# A minibinder on the helix, loop and strand of a monooxygenase

## The covered surface

The patch we were looking at lay on a monooxygenase, where a helical stretch ran through a loop and into a strand. It offered hydrophobic side chains, charged neighbors and exposed backbone to a helical minibinder of 74 residues.

The target sequence was: MSKKILQINFKFKVPRTDYEKATFDQFAKPIANVKGLLWKVWIINEEKKEAGGIYLFNDESSLKAYIEGNIVAEVMKHPALSDIDAKIFDVMDKHSNVTHGPIG

The binder started as: SKEEKEKRVEKDAKELLKEVEKMMKEHPKSEYYEALKQLEKLLKKILKNIDENSYINLVLIRNKYRYLKKIILS

Predicted complex (target, then binder):
Amino acid sequence: MSKKILQINFKFKVPRTDYEKATFDQFAKPIANVKGLLWKVWIINEEKKEAGGIYLFNDESSLKAYIEGNIVAEVMKHPALSDIDAKIFDVMDKHSNVTHGPIG
Amino acid sequence: SKEEKEKRVEKDAKELLKEVEKMMKEHPKSEYYEALKQLEKLLKKILKNIDENSYINLVLIRNKYRYLKKIILS
């Protein structure tokens, strides 16, 4: 089973500080314990009101279990989030290792 | 197979689109109408080009819809 990258992007209609406060305890802490998740980098472009994350999963089934799970379901309830987009990528191991990508 | 998975995603997306459009028709003045319209747009985008990302996006859209349906009908 090959490792997978999940990229999620969305618009958010609240100030960055409100977004950070709403997500740290409710989402960042529980996400740290997701089975098969190796890491998540939280991303934000405050000027464009875009946020999301880049995740590395051990395999596709762990990635899909996360998407299907309760954490994501709770995220989707947030009224300030729109334009949700999710993409799955394979990892290019050789290139990533040469450039010191944190792929395991 | 990939073909079977894409056919299932297409079927599920079409069914959800019908549900979203019915909810919009029945609740045209809801404060959540624009959120429903956003989901309609995303589902049409999926149906225009089914690919390897369609399933996970459909799951996200369905989660939002179930929540919107709950609060509109409550």

The binder's helix 3 lay across the target's I67, M76, I84 and I88, while helix 2 reached the target's loop at D83. Every structure and every verdict on binding came from computation, and none from measurement. A script chose the substitutions, always making them in the best design so far, which I'll call the parent sequence.

## Helix 3 across the target's face

The first mutant carried K to R at position 41, I to L at position 56 and K to R at position 64. Of the two, parent sequence and mutant, the better predicted binder was the mutant. In helix 3, L56 kept isoleucine's contacts with the target's I67 and I88 but traded A86 and K87 for L63, a more hydrophobic set of neighbors. The binder's R64 kept lysine's hydrogen bonds to the backbone of target M76 and H78 and also reached that of L81. Position 41, in helix 2, held no lasting contact either way. The credit couldn't be divided here, and all three substitutions were carried forward.

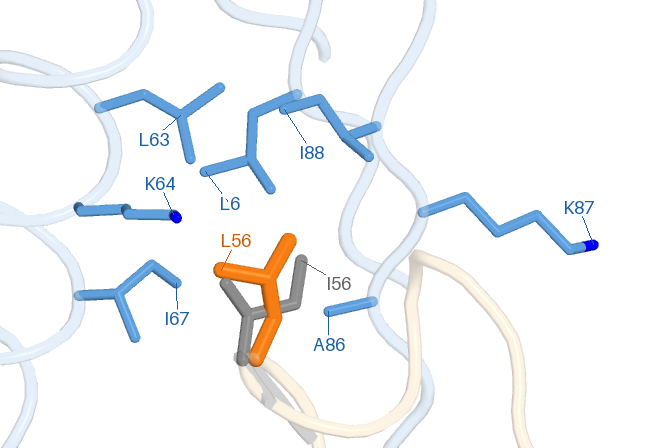
I to L at position 56 is shown near target L63, I67 and I88, with the old side chain gray, the new one orange and the target's residues blue. Throughout, dashed lines are the polar contacts of just the one model drawn; the text goes by what most predictions agree on, which may be fewer bonds.

Next came N to H at position 63 of helix 3, and this binder was predicted to outperform the parent sequence. Asparagine had rested against the target's A73 and M76. Histidine kept those, added E68 and V72, and hydrogen-bonded to the backbone of I67, although the binder's Y55 no longer packed against E68. A flat ring with polar nitrogens seemed to suit a spot offering both nonpolar surface and a backbone partner. H63 was kept.

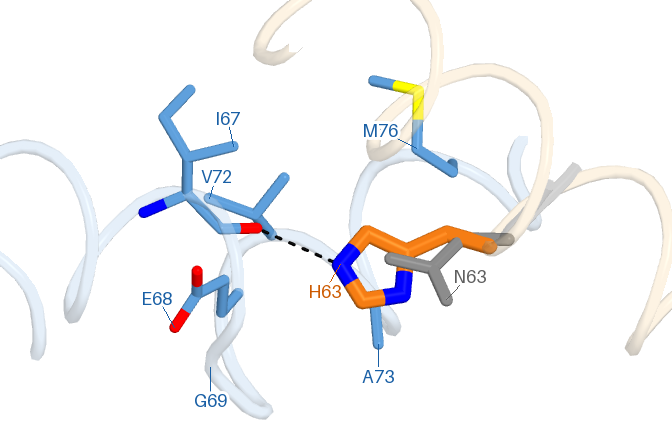
N to H at position 63 is shown among target I67, E68, V72, A73 and M76.

## The target's loop and the hydrophobic center

With Q to D at position 38, in helix 2, the mutant behaved as an improved binder in the prediction. Glutamine had hydrogen-bonded to the target's D83. Aspartate instead nestled against S82 and bonded to the backbone of D83. That put two negative charges close together, so I'd infer that the fit against the loop outweighed the repulsion. D38 joined the parent sequence.

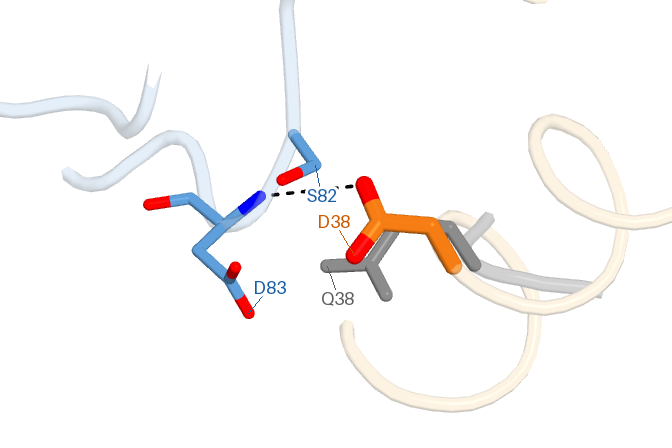
Q to D at position 38 is shown beside target S82 and D83.

After L to D at position 60, in helix 3, predicted engagement of the target waned sharply. Leucine had sat among the target's I67, M76 and I84, and with aspartate the binder could no longer be placed reliably. Burying a carboxylate among greasy side chains costs it its water and offers nothing in return, which was the likely trouble. Leucine stayed.

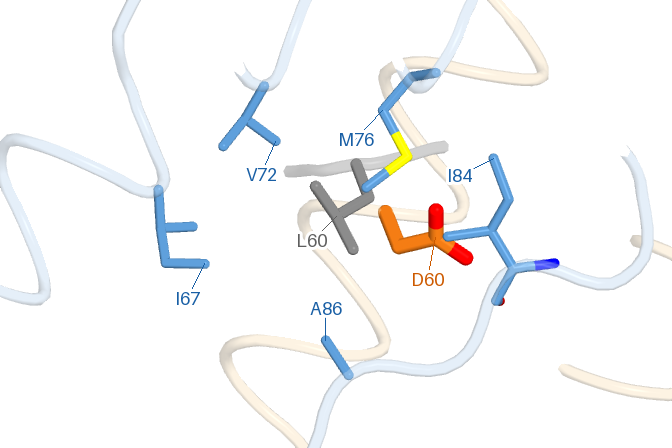
L to D at position 60 is shown with target I67, M76 and I84.

Then we had D to N at position 38, L to V at position 42 and H to Y at position 63. Here the parent sequence was by far the better predicted binder. N38 kept its hold on the target's loop and added a hydrogen bond to the D83 side chain, while V42, like leucine, only grazed D83 and I84. Y63 had histidine's neighbors, but its backbone bond moved from target I67 to E68. The binder's R64 gained a bond to the backbone of P79, yet packing slipped along helix 3: Y55 left target K64, V59 left E68 and R64 left M76. The larger ring may have shifted the helix, but no substitution could be blamed alone, and none was kept.

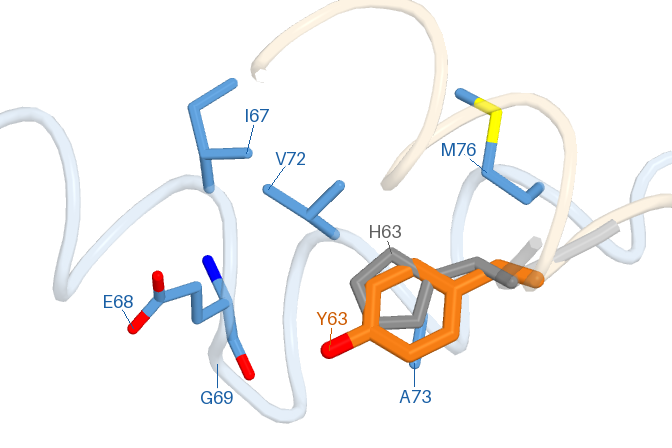
H to Y at position 63 is shown among target I67, E68, V72, A73 and M76.

The binder carrying L to E at position 42, in helix 2, was predicted to underperform the parent sequence. Where leucine had merely brushed the target's loop, glutamate brought another negative charge near D83, and the binder's D38 lost its contacts with S82 and D83. Repulsion may have contributed, as may losing the fit at position 38. Leucine remained.

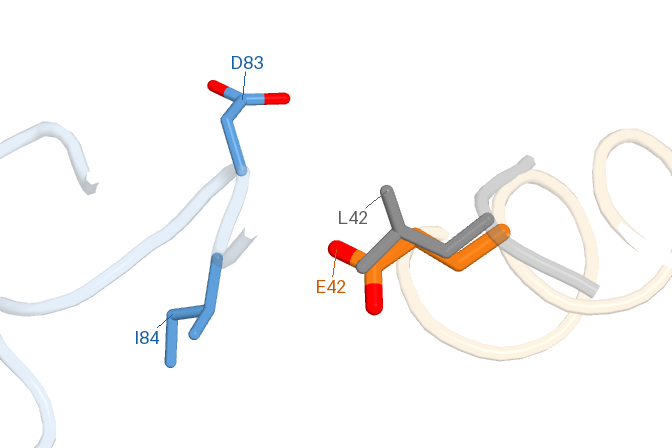
L to E at position 42 is shown near target D83 and I84.

## The edge of the target's strand

The mutant with N to V at position 53, early in helix 3, behaved as a compromised binder in the model and was set aside. Asparagine had leaned on the target's K87 and hydrogen-bonded to the backbone of I88. Valine touched both residues, but its side chain had no way to make that bond, which probably mattered. The binder's Y55 and R64 also lost their packing against target K64 and M76, respectively.

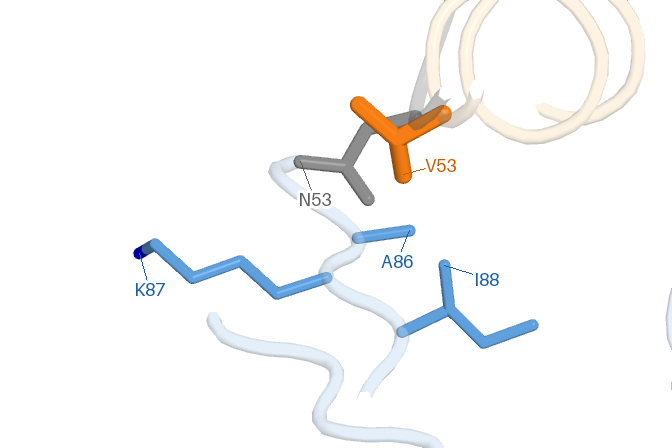
N to V at position 53 is shown beside target A86, K87 and I88.

With N to D at position 53, predicted engagement persisted about unchanged. Aspartate preserved both the contact with target K87 and the bond to the I88 backbone. The binder's R64 again came off M76, so that loss alone was unlikely to explain valine's result. The backbone hydrogen bond looked like the real difference. With nothing gained, N53 stayed.

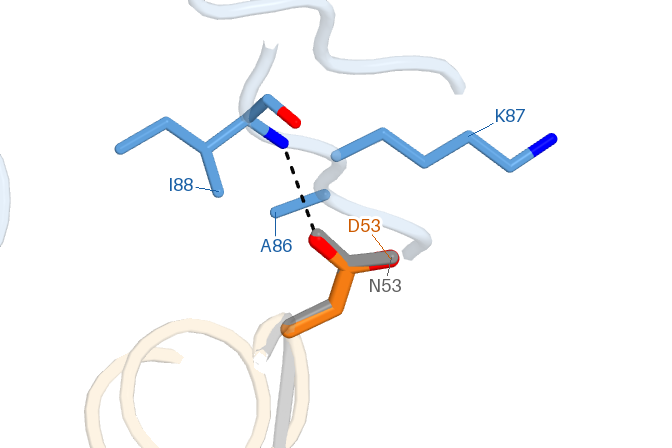
D replaces N at position 53 beside target A86, K87 and I88.

For E to D at position 52, in the loop before helix 3, neither the mutant nor the parent sequence was clearly the better predicted binder. Both acids only skimmed the target's I88, so shortening the side chain apparently changed little. E52 was retained.

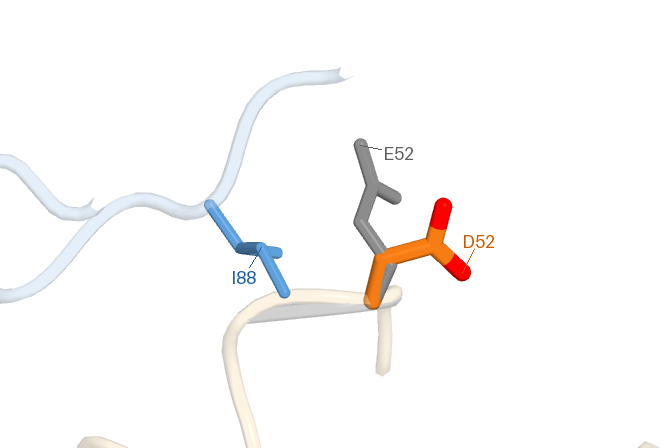
E to D at position 52 is shown near target I88.

## The flanks of the interface

The binder with Y to W at position 67, farther along helix 3, roughly matched the parent sequence in predicted binding. Tyrosine had lain against the target's K77. Tryptophan spread onto H78 and P79 as well, while the binder's R64 lost its packing with M76. Covering more of this loop brought no evident benefit, and tyrosine stayed.

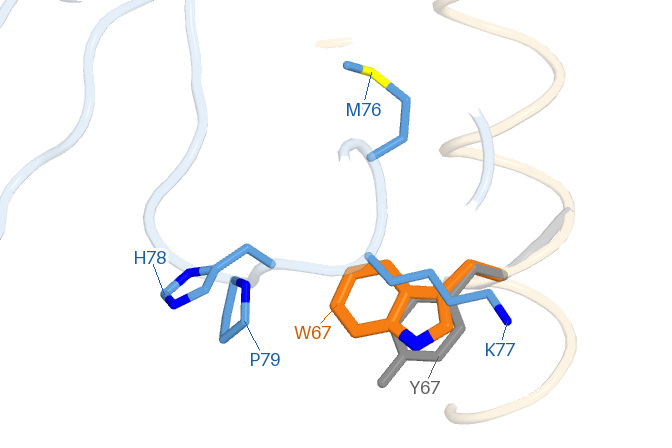
Y to W at position 67 is shown with target K77, H78 and P79.

Another mutant combined E to L at position 52, R to Q at position 64 and Y to S at position 67, and it was modelled as a weaker binder. L52 now packed against the target's I88, and S67 still touched K77. Q64 kept the bond to the L81 backbone but lost arginine's bonds to M76 and H78, along with its packing on M76. Losing a long, positive side chain there could have hurt, as could losing the aromatic ring. The two couldn't be separated, and the whole set was dropped.

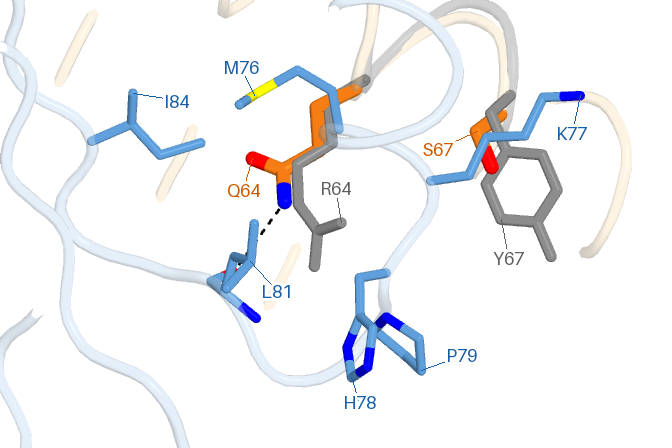
R to Q at position 64 and Y to S at position 67 are shown with target M76, K77, H78 and L81.

Following L to Y at position 56, computed engagement held about steady. Tyrosine kept leucine's contacts with the target's L63, I67 and I88, extended to K64 and E60, and hydrogen-bonded to E60. The site evidently had room for a ring, though the added contacts didn't explain why nothing improved. L56 was kept.

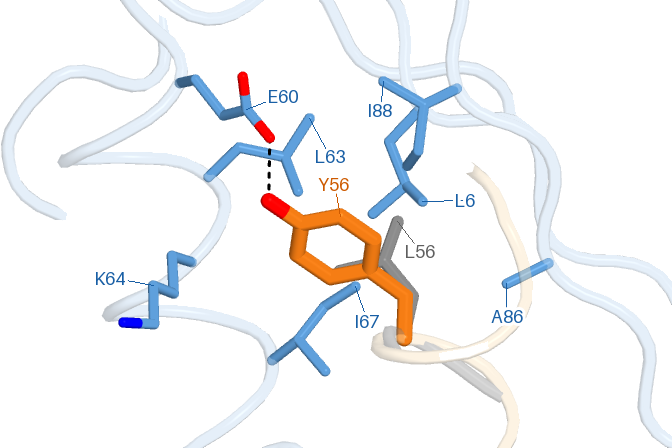
L to Y at position 56 is shown among target E60, L63, K64, I67 and I88.

With L to Y at position 42, the better predicted binder was the parent sequence. Unlike leucine, tyrosine hydrogen-bonded to both the side chain and the backbone of target D83. But the binder's D38 lost its hold on the loop, just as it had with glutamate here. Since a charged and a neutral replacement shared that loss, displacing D38 was the likelier common cause. Leucine stayed in place.

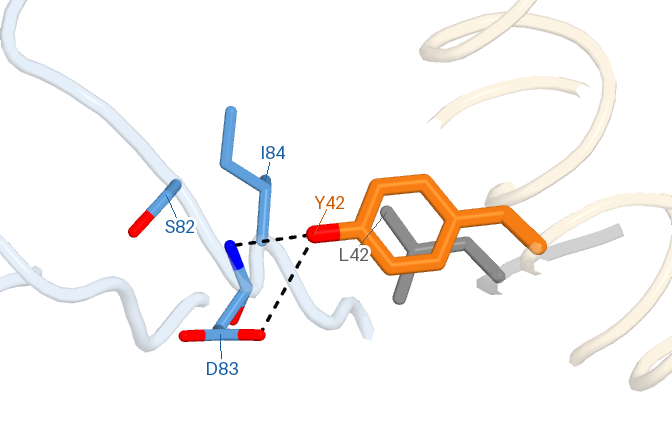
L to Y at position 42 is shown beside target S82, D83 and I84.

The binder carrying E to R at position 52 was predicted to be on a par with the parent sequence. Reaching farther than glutamate, arginine packed against the target's I88 and formed a salt bridge with D90, but it also approached the positive K4. Attraction and repulsion may have cancelled, or this peripheral position may simply have counted for little. It wasn't adopted.

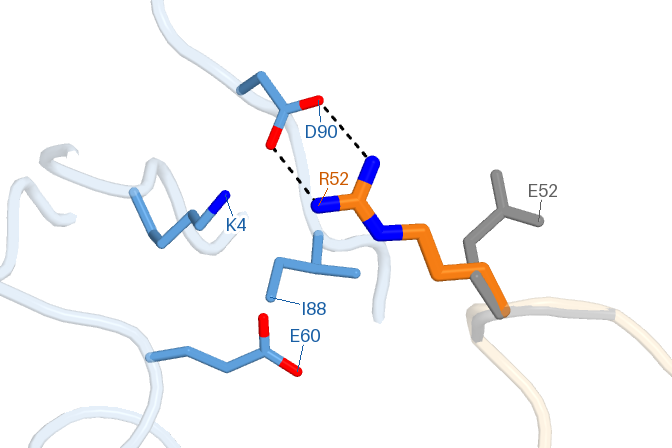
E to R at position 52 is shown with target K4, I88 and D90.

The mutant with R to I at position 41 behaved, in the prediction, as an equivalent binder. Arginine had only just reached the target's D83, and isoleucine made no persistent contact, suggesting that this helix 2 position contributed little. R41 remained.

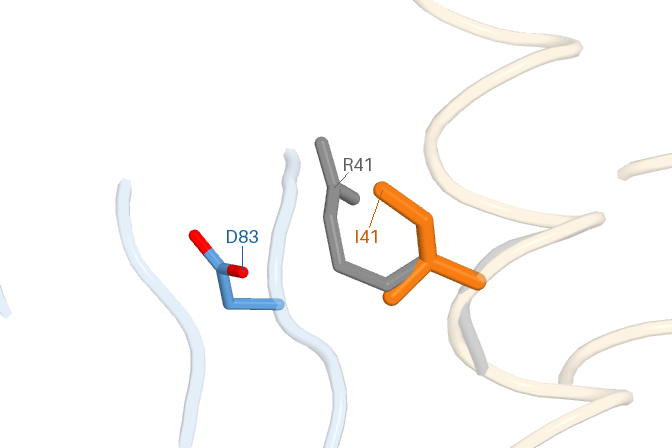
R to I at position 41 is shown near target D83.

## The center and its neighboring loop

Under D to E at position 38, Y to T at position 55 and L to K at position 60, predicted engagement fell steeply. No trustworthy arrangement of the complex emerged, so there were no new contacts to read. The substitutions had altered the residue against target S82 and D83, removed the tyrosine that packed against K64 and bonded to E68, and put a charge in place of the central leucine. Given the aspartate result at position 60, I'd suspect the lysine, but it was never tested alone. The parent sequence stood.

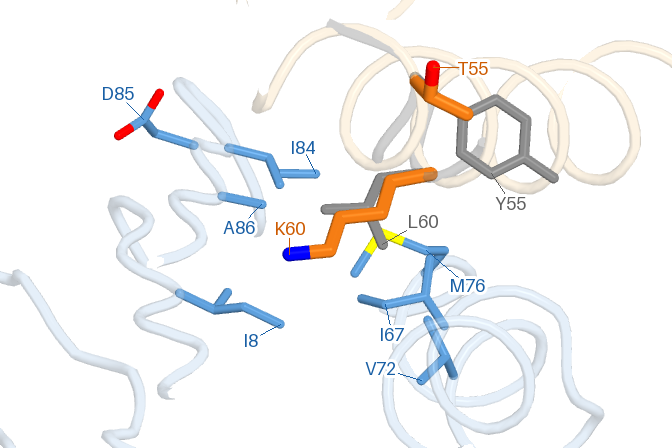
L to K at position 60 and Y to T at position 55 are shown with target I67, M76 and I84, with the mutant laid onto the parent sequence's pose.

For R to K at position 64, a return to the starting residue, neither version was clearly the better predicted binder. Lysine kept the packing against target M76 and the bond to the L81 backbone, but lost the bonds to M76 and H78. The binder's L42 meanwhile settled against D83. Arginine's extra bonds therefore seemed dispensable, though it was retained. With position 41 also looking indifferent, this pointed indirectly to L56 as the source of the first mutant's predicted gain.

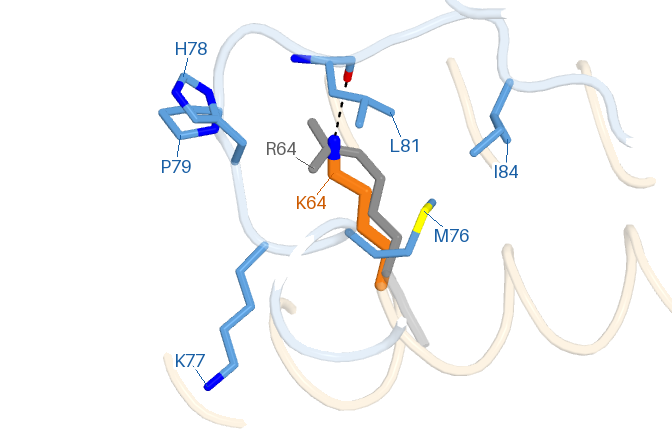
R to K at position 64 is shown with target M76, H78 and L81.

## What this surface favored

The best design overall was the third mutant, with D38, R41, L56, H63 and R64 in place of the starting residues. It was predicted to bind far better than the start, with a confidently modelled interface.

Its sequence was: SKEEKEKRVEKDAKELLKEVEKMMKEHPKSEYYEALKDLERLLKKILKNIDENSYLNLVLIRHRYRYLKKIILS

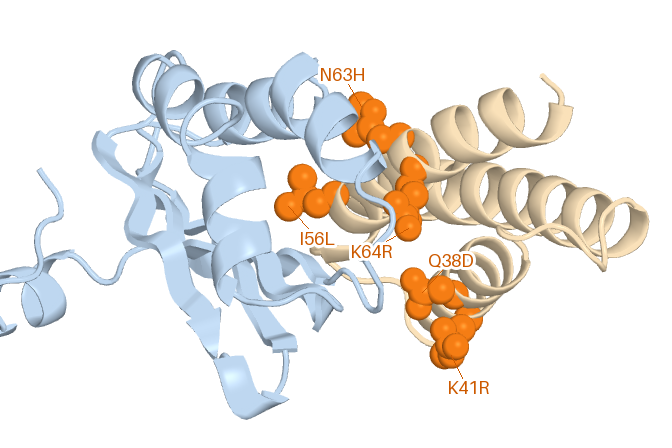
The whole final complex is shown with the target pale blue, the binder pale orange and the side chains that differ from the start as orange spheres.

So what did this target want? The predictions favored a hydrophobic center on binder helix 3: leucine at position 60 against target I67, M76 and I84, and leucine or tyrosine at position 56 against L63, I67 and I88. The binder's Y55, N57 and V59 supported that face, though none was varied alone.

Around the center, they favored side chains able to bond to the target's backbone. On the binder, that meant histidine at position 63, asparagine or aspartate at 53, arginine or lysine at 64, and aspartate at 38. Position 52 tolerated either charge, position 41 accepted isoleucine, and position 67 took either aromatic ring tried.

They argued against a charge at binder position 60, a side chain unable to hydrogen-bond at 53, and replacements at 42 that displaced D38 from the target's loop.